The target is ribosomal protein L7Ae from Bacillaceae, or possibly one domain of it.

Target sequence: MGKYLNLIGLAYRARKVSLGEDSILQDIRSRKATLVLIANDASGNTRKRLTDKCNSYDIPYRIVGSRQELSHALGKEDRVAVSVKDEGFAKKLMQLIND

Starting nanobody, numbered sequentially along the chain: DVQLVESGGGLVQAGGSLRLSCAASGFTFSTKDMYWGRQAPGKGREWVSGITGRLGVTAYASSVKGRFTISRDNAKNTLYLQMNNLKPEDTALYYCVKMNTHEVNLGGPDLDSGYWGQGTQVTVSS

Backbone model:
């Protein structure tokens, strides 16, 4: 289990993330998203919608992990993506994923 | 139109220092992850360093870590590379690179799909 997954769980408990595609898209459009994480095994349609929107609104994103790993870290089911709404968490996540 | 103009290269003795600059225009610089790449004679293009746009998270190729420092000044739309303790192996044409997506991939991105400037020559003599 990557250390970044533990940090996602912490960010969720701190109420600094959004889950669900509609909420994530809203975070992107409003530029509240500071980083969007997308599972490697998200469907092609979901990946395209999220990445196209991130690129249009200048929101950084990373394709990393799996839906099972993300769901487990969040204590949820069927989660393929997460919007991080806090710059501190986003910065640390970027560092951990690259290491 | 995207424009990346590198400067600050030159001839330097081993152990010396140089500071490269890249003036950027034609896009929103402050939100873009930016990279330095290089190409030595007879070799392919090599990723050197990257820095994220919003939060300034940096990464380096293992061959330059501890010697090179990437930085940016978003108010001046300028990317920098401070190169210390230069070695003959660092001799290369150095390029500023902009990617076309906001995918954060600091650990060795495939820069071939990015937009490359004209480059600035760094030559390190022994």
């Amino acid at each position: 289990m990557g250390k970044y997954l533990n940090l996602i769980g912490l960010a969720y408990r701190a109420r600094k993330v959004s889950l669900g595609e509609d909420s994530i898209l809203q975070d992107i459009r409003s530029r509240k998203a500071t980083l969007v994480l997308i599972a490697n095994d998200a469907s092609g349609n979901t990946r395209k919608r999220l990445t196209d929107k991130c690129n249009s609104y200048d929101i950084p994103y990373r394709i990393v992990g799996s839906r099972q790993e993300l769901s487990h870290a969040l204590g949820k089911e069927d989660r393929v993506a997460v919007s991080v709404k806090d710059e501190g968490f986003a910065k640390k996540l970027m560092q951990l994923i690259n290491d | 139109d995207v424009q990346l103009v590198e400067s600050g290269g030159g001839l330097v003795q081993a152990g010396g220092s140089l500071r490269l600059s890249c003036a950027a225009s034609g896009f929103t610089f402050s939100t873009k992850d930016m990279y330095w790449g290089r190409q030595a004679p007879g070799k392919g293009r090599e990723w050197v360093s990257g820095i994220t746009g919003r939060l300034g998270v940096t990464a380096y190729a293992s061959s330059v870590k501890g010697r090179f420092t990437i930085s940016r000044d978003n108010a001046k739309n300028t990317l920098y590379l401070q190169m210390n303790n230069l070695k003959p192996e660092d001799t290369a044409l150095y390029y500023c690179v902009k990617m076309n997506t906001h995918e954060v991939n600091l650990g060795g991105p495939d820069l071939d799909s990015g937009y490359w400037g004209q480059g600035t020559q760094v030559t390190v003599s022994s």

All structures and binding outcomes here come from computation rather than measurement.

## Mutant 1: T101L

In the T101L variant, the binder's predicted hold on the target is weaker. Threonine and leucine at this CDR3 position both only graze target N55 and Y61. Binder K32 gains a salt bridge to target D58, so the contacts do not explain the loss. The starting design remains the baseline.

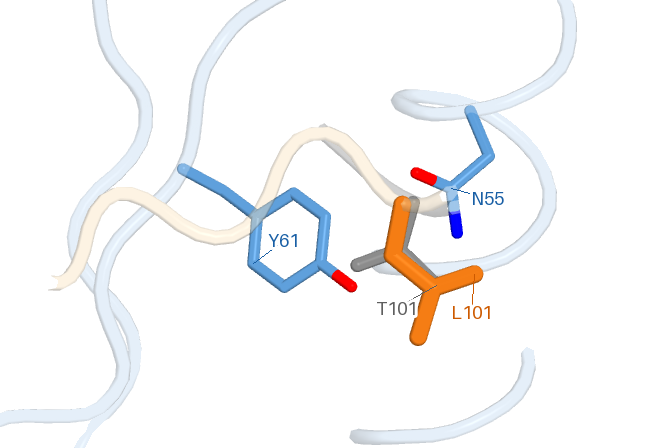
T101L beside target N55 and Y61, with the old side chain gray, the new one orange and target residues blue. Dashes in these pictures mark polar contacts in a single prediction; the text counts only contacts that most of the models share.

## Mutant 2: T31D

All told, the T31D variant is predicted to bind more weakly. Binder T31, in CDR1, rests against target D58. Aspartate keeps that contact but brings two negative charges together. Repulsion probably outweighs the salt bridge that binder K32 again forms with D58.

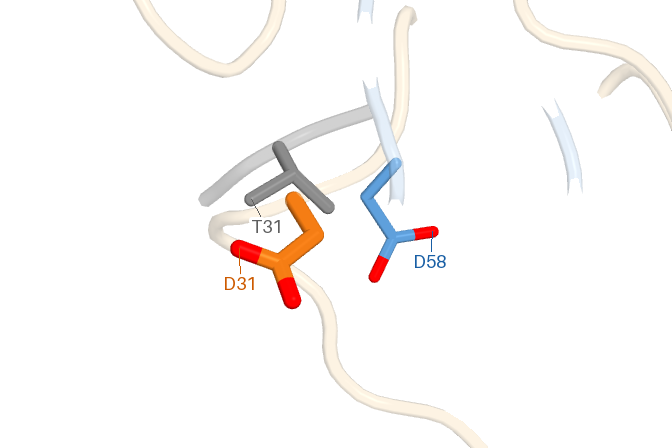
T31D beside target D58.

## Mutant 3: V57I+L106R

The V57I+L106R variant is expected to bind far worse. In the baseline, CDR2's V57 lies against target K91 and M94, while CDR3's L106 meets target N98 just beyond that helix. The mutant cannot be placed reliably on the target. Extra bulk at 57 or positive charge at 106 could be responsible, but their effects cannot be separated.

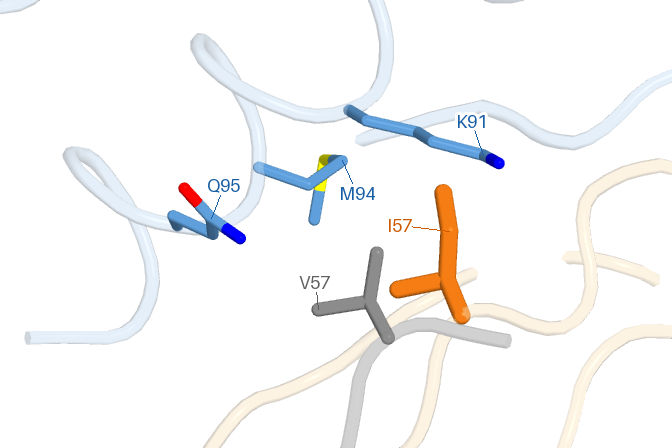
V57I with target K91, M94 and Q95.

## Mutant 4: T101R+E103K

Against the baseline, the computed binding of T101R+E103K is judged far worse. Binder T101 brushes target N55 and Y61, and binder E103 leans on Y61. No dependable complex emerges for the mutant. Two long, positive side chains close together may disturb CDR3, though neither can be singled out.

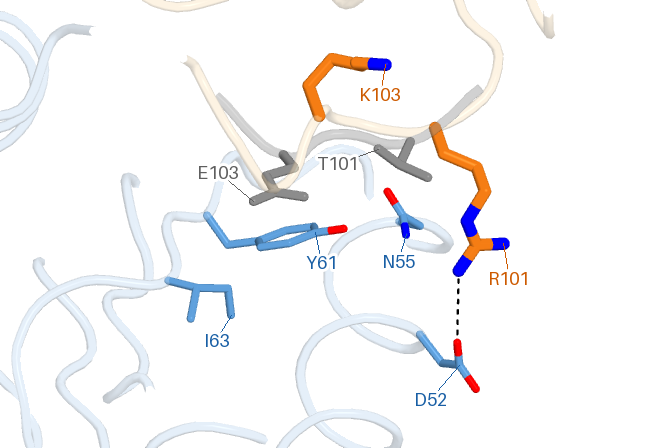
T101R+E103K with target D52, N55, Y61 and I63.

## Mutant 5: V104N

V104N makes predicted binding weaker. In CDR3, the backbone of V104 hydrogen-bonds to target Y61 and R62, while its side chain nestles against target P60 and M94. Asparagine keeps those bonds and the M94 contact, and adds a hydrogen bond to target N98, but loses P60. Binder T31 and K32 also gain polar links to target D58. These additions apparently cannot replace valine's nonpolar fit.

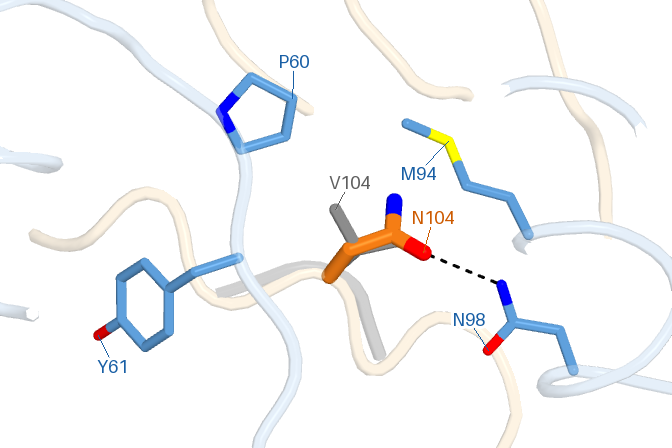
V104N with target P60, Y61, M94 and N98.

## Mutant 6: V104M

In the V104M variant, the binder's modelled grip is weaker. Methionine preserves the backbone bonds but loses the packing against both target P60 and M94, although the salt bridge from binder K32 to target D58 reappears. Being hydrophobic seems insufficient here: shape probably matters too.

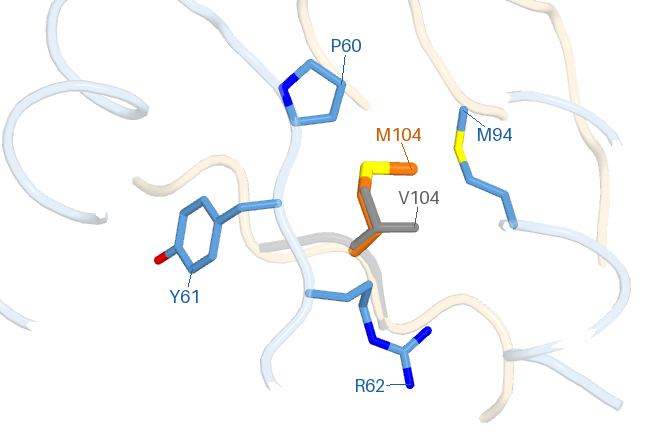
V104M with target P60, Y61, R62 and M94.

## Mutant 7: L55N

Overall, the L55N variant is predicted to bind much more weakly. Binder L55, in CDR2, sits against E87, A90 and K91 on a target helix. With asparagine, the binder's position becomes uncertain. A short polar amide is probably a poor partner for alanine and the carbon chains of glutamate and lysine.

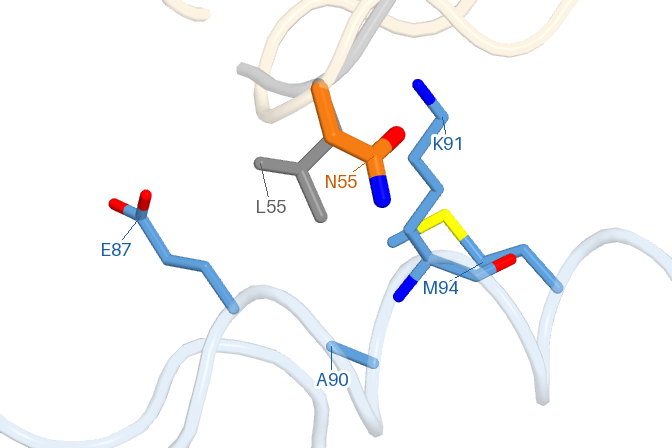
L55N laid onto the earlier design's pose, with target E87, A90, K91 and M94.

## Mutant 8: L55R+V104I

The L55R+V104I variant is computed to bind far worse, and no trustworthy arrangement is found. Arginine puts a positive charge where leucine touched target K91, and isoleucine enlarges the side chain that met target P60 and M94. Either could be costly, and this pair cannot tell us which.

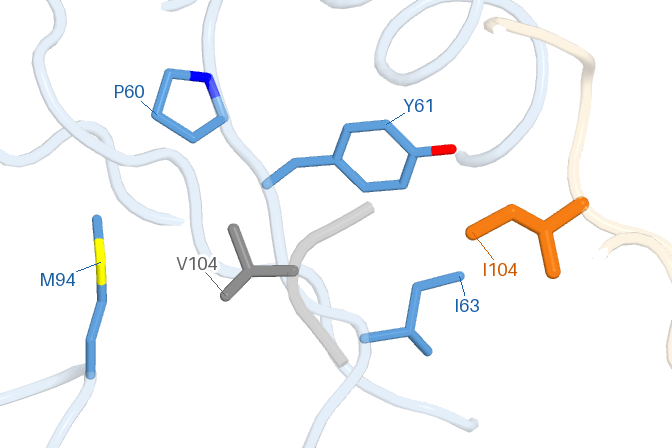
V104I laid onto the earlier design's pose, with target P60, Y61, I63 and M94.

## Mutant 9: H102Y

Compared with the baseline, the predicted binding of H102Y is judged better. In CDR3, histidine contacts target N55, D58 and Y61, hydrogen-bonding to D58 through its side chain and to the other two through its backbone. Tyrosine retains all of this. An unchanged pattern does not explain the gain, though the larger ring may fill the site more fully. H102Y becomes the baseline.

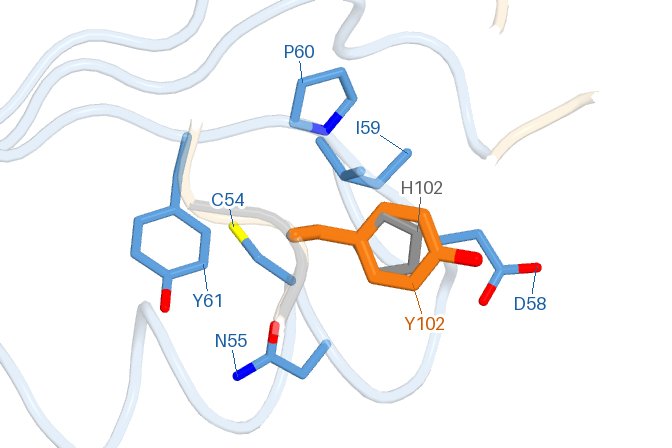
H102Y with target C54, N55, D58, I59, P60 and Y61.

## Mutant 10: V57L

V57L makes predicted binding stronger. Leucine keeps valine's contacts with target K91 and M94 and reaches along the helix to Q95. Meanwhile, binder L55 loses touch with target E87 and K91, and binder L106 with target N98. The longer nonpolar reach appears to be worth those losses. The baseline now carries H102Y+V57L.

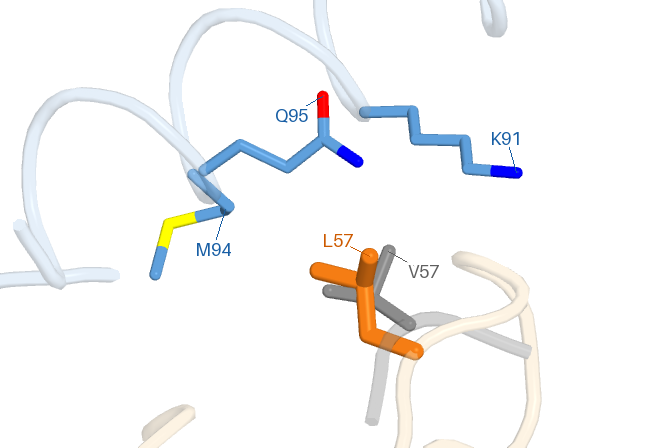
V57L with target K91, M94 and Q95.

## Mutant 11: V104D

In the V104D variant, the binder's expected hold is far weaker, and its placement is unreliable. Aspartate brings a charge to the spot where valine meets target P60 and M94. Shedding water from a carboxylate beside these nonpolar groups is likely to be expensive.

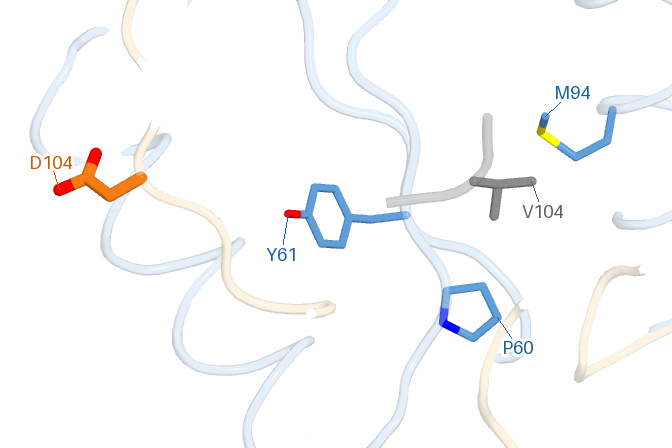
V104D laid onto the earlier design's pose, with target P60, Y61 and M94.

## Mutant 12: T101I

All told, the T101I variant is predicted to bind far more weakly. In this baseline, binder T101 rests against target N55, but isoleucine yields no credible complex. Every replacement tried here is larger and lacks threonine's hydroxyl, so small size or that polar group may help the loop keep its shape.

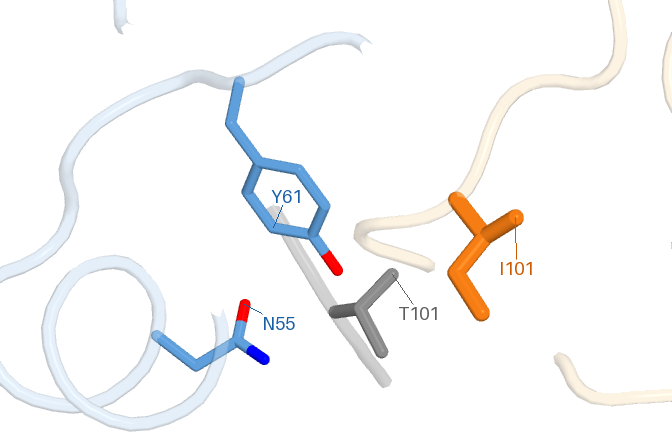
T101I laid onto the earlier design's pose, with target N55 and Y61.

## Mutant 13: Y102I

The Y102I variant is expected to bind much worse, with no dependable structure to inspect. The baseline's tyrosine lies against target N55, D58, I59 and Y61 and hydrogen-bonds to D58. Isoleucine has neither a flat ring nor a side-chain hydrogen-bond donor. Histidine and tyrosine offer both, which suggests that one or both features matter.

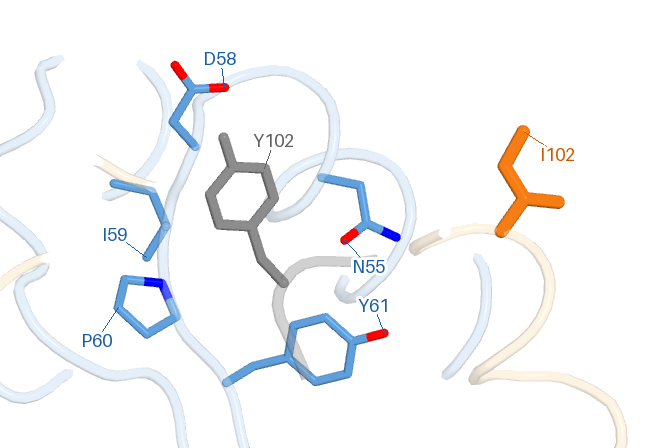
Y102I laid onto the earlier design's pose, with target N55, D58, I59, P60 and Y61.

## Mutant 14: V104L

Set against the baseline, the modelled binding of V104L is judged far worse, and the binder's orientation is left in doubt. Leucine is nonpolar like valine, but longer and branched farther from the backbone. Together with the other substitutions here, this suggests that compact valine is particularly suited to meeting target P60 and M94 while the backbone pairs with the target's strand.

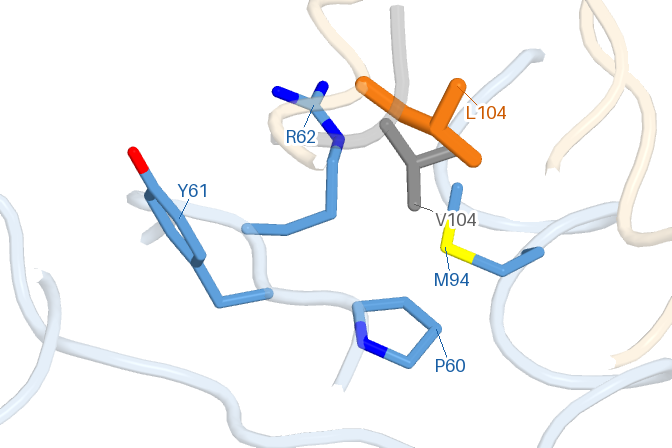
V104L with target P60, Y61, R62 and M94.

## Mutant 15: T31A

T31A leaves predicted binding about the same. Threonine sits against target D58, whereas alanine makes only glancing contact. That packing seems to contribute little, so the earlier aspartate penalty more likely reflects charge. The baseline keeps T31.

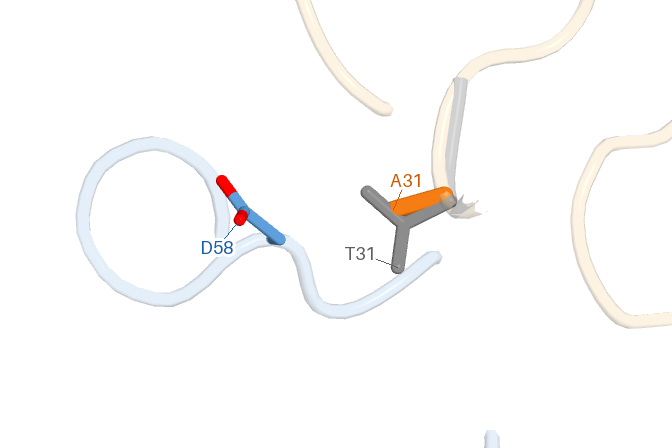
T31A beside target D58.

## Mutant 16: T31L+L55W

In the T31L+L55W variant, the binder's predicted hold is stronger. Binder L31 touches target D58, as threonine did. At binder position 55, leucine meets only target A90 and M94 in this baseline. Tryptophan keeps both, extends to L35, P60 and K91, and hydrogen-bonds to E87. Binder R54 gains a salt bridge with target E87 and loses a hydrogen bond to the backbone of target D58. The broad indole ring is a plausible contributor, but neither mutation is tested alone. Both are kept.

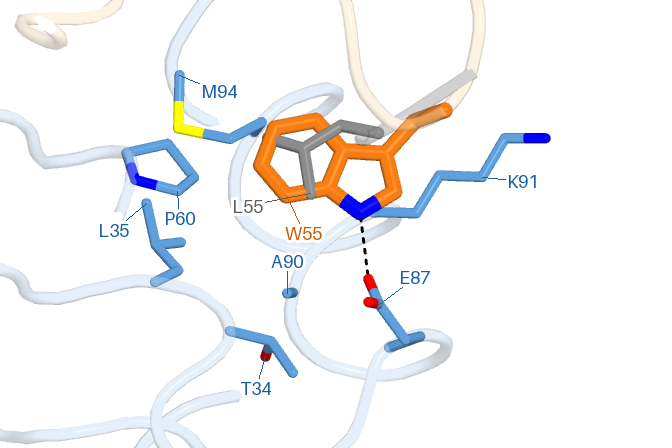
L55W with target T34, L35, P60, E87, A90, K91 and M94.

## The final design

The best design carries T31L+L55W+V57L+H102Y. It is predicted to bind far better than the starting nanobody, and its interface is modelled with confidence.

Final sequence: DVQLVESGGGLVQAGGSLRLSCAASGFTFSLKDMYWGRQAPGKGREWVSGITGRWGLTAYASSVKGRFTISRDNAKNTLYLQMNNLKPEDTALYYCVKMNTYEVNLGGPDLDSGYWGQGTQVTVSS

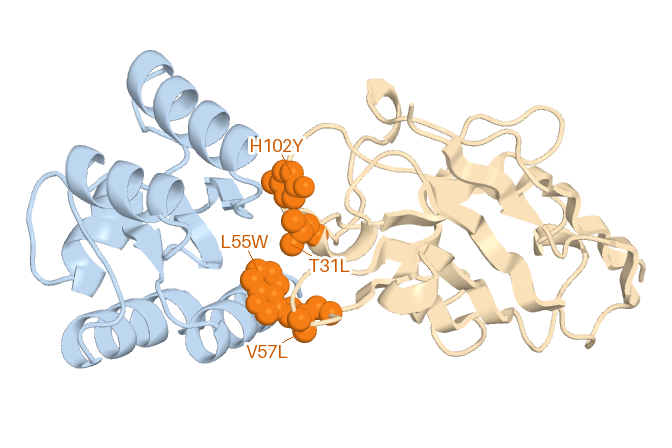
The final complex, with the target pale blue, the binder pale orange and side chains that differ from the start as orange spheres.

## What this target wants

In CDR3, the predictions favor keeping the backbone of binder residues 102 and 104 paired with the target strand at Y61. Position 102 prefers a ring that can hydrogen-bond to target D58, with tyrosine ahead of histidine. Position 104 prefers valine against target P60 and M94, and position 101 prefers threonine beside target N55.

In CDR2, they favor broad nonpolar coverage of the target helix: leucine at binder position 57 and, on the evidence of a paired mutation, tryptophan at 55. Binder R54 complements target E87 in the final model, though it is never varied. Binder position 31 appears tolerant of neutral side chains.

The predictions argue against negative charge at binder position 31, asparagine at 55, bulkier residues at 101, isoleucine at 102, and polar, charged or longer side chains at 104. Every mutant that introduces arginine or lysine also fares much worse, although always as a double mutation.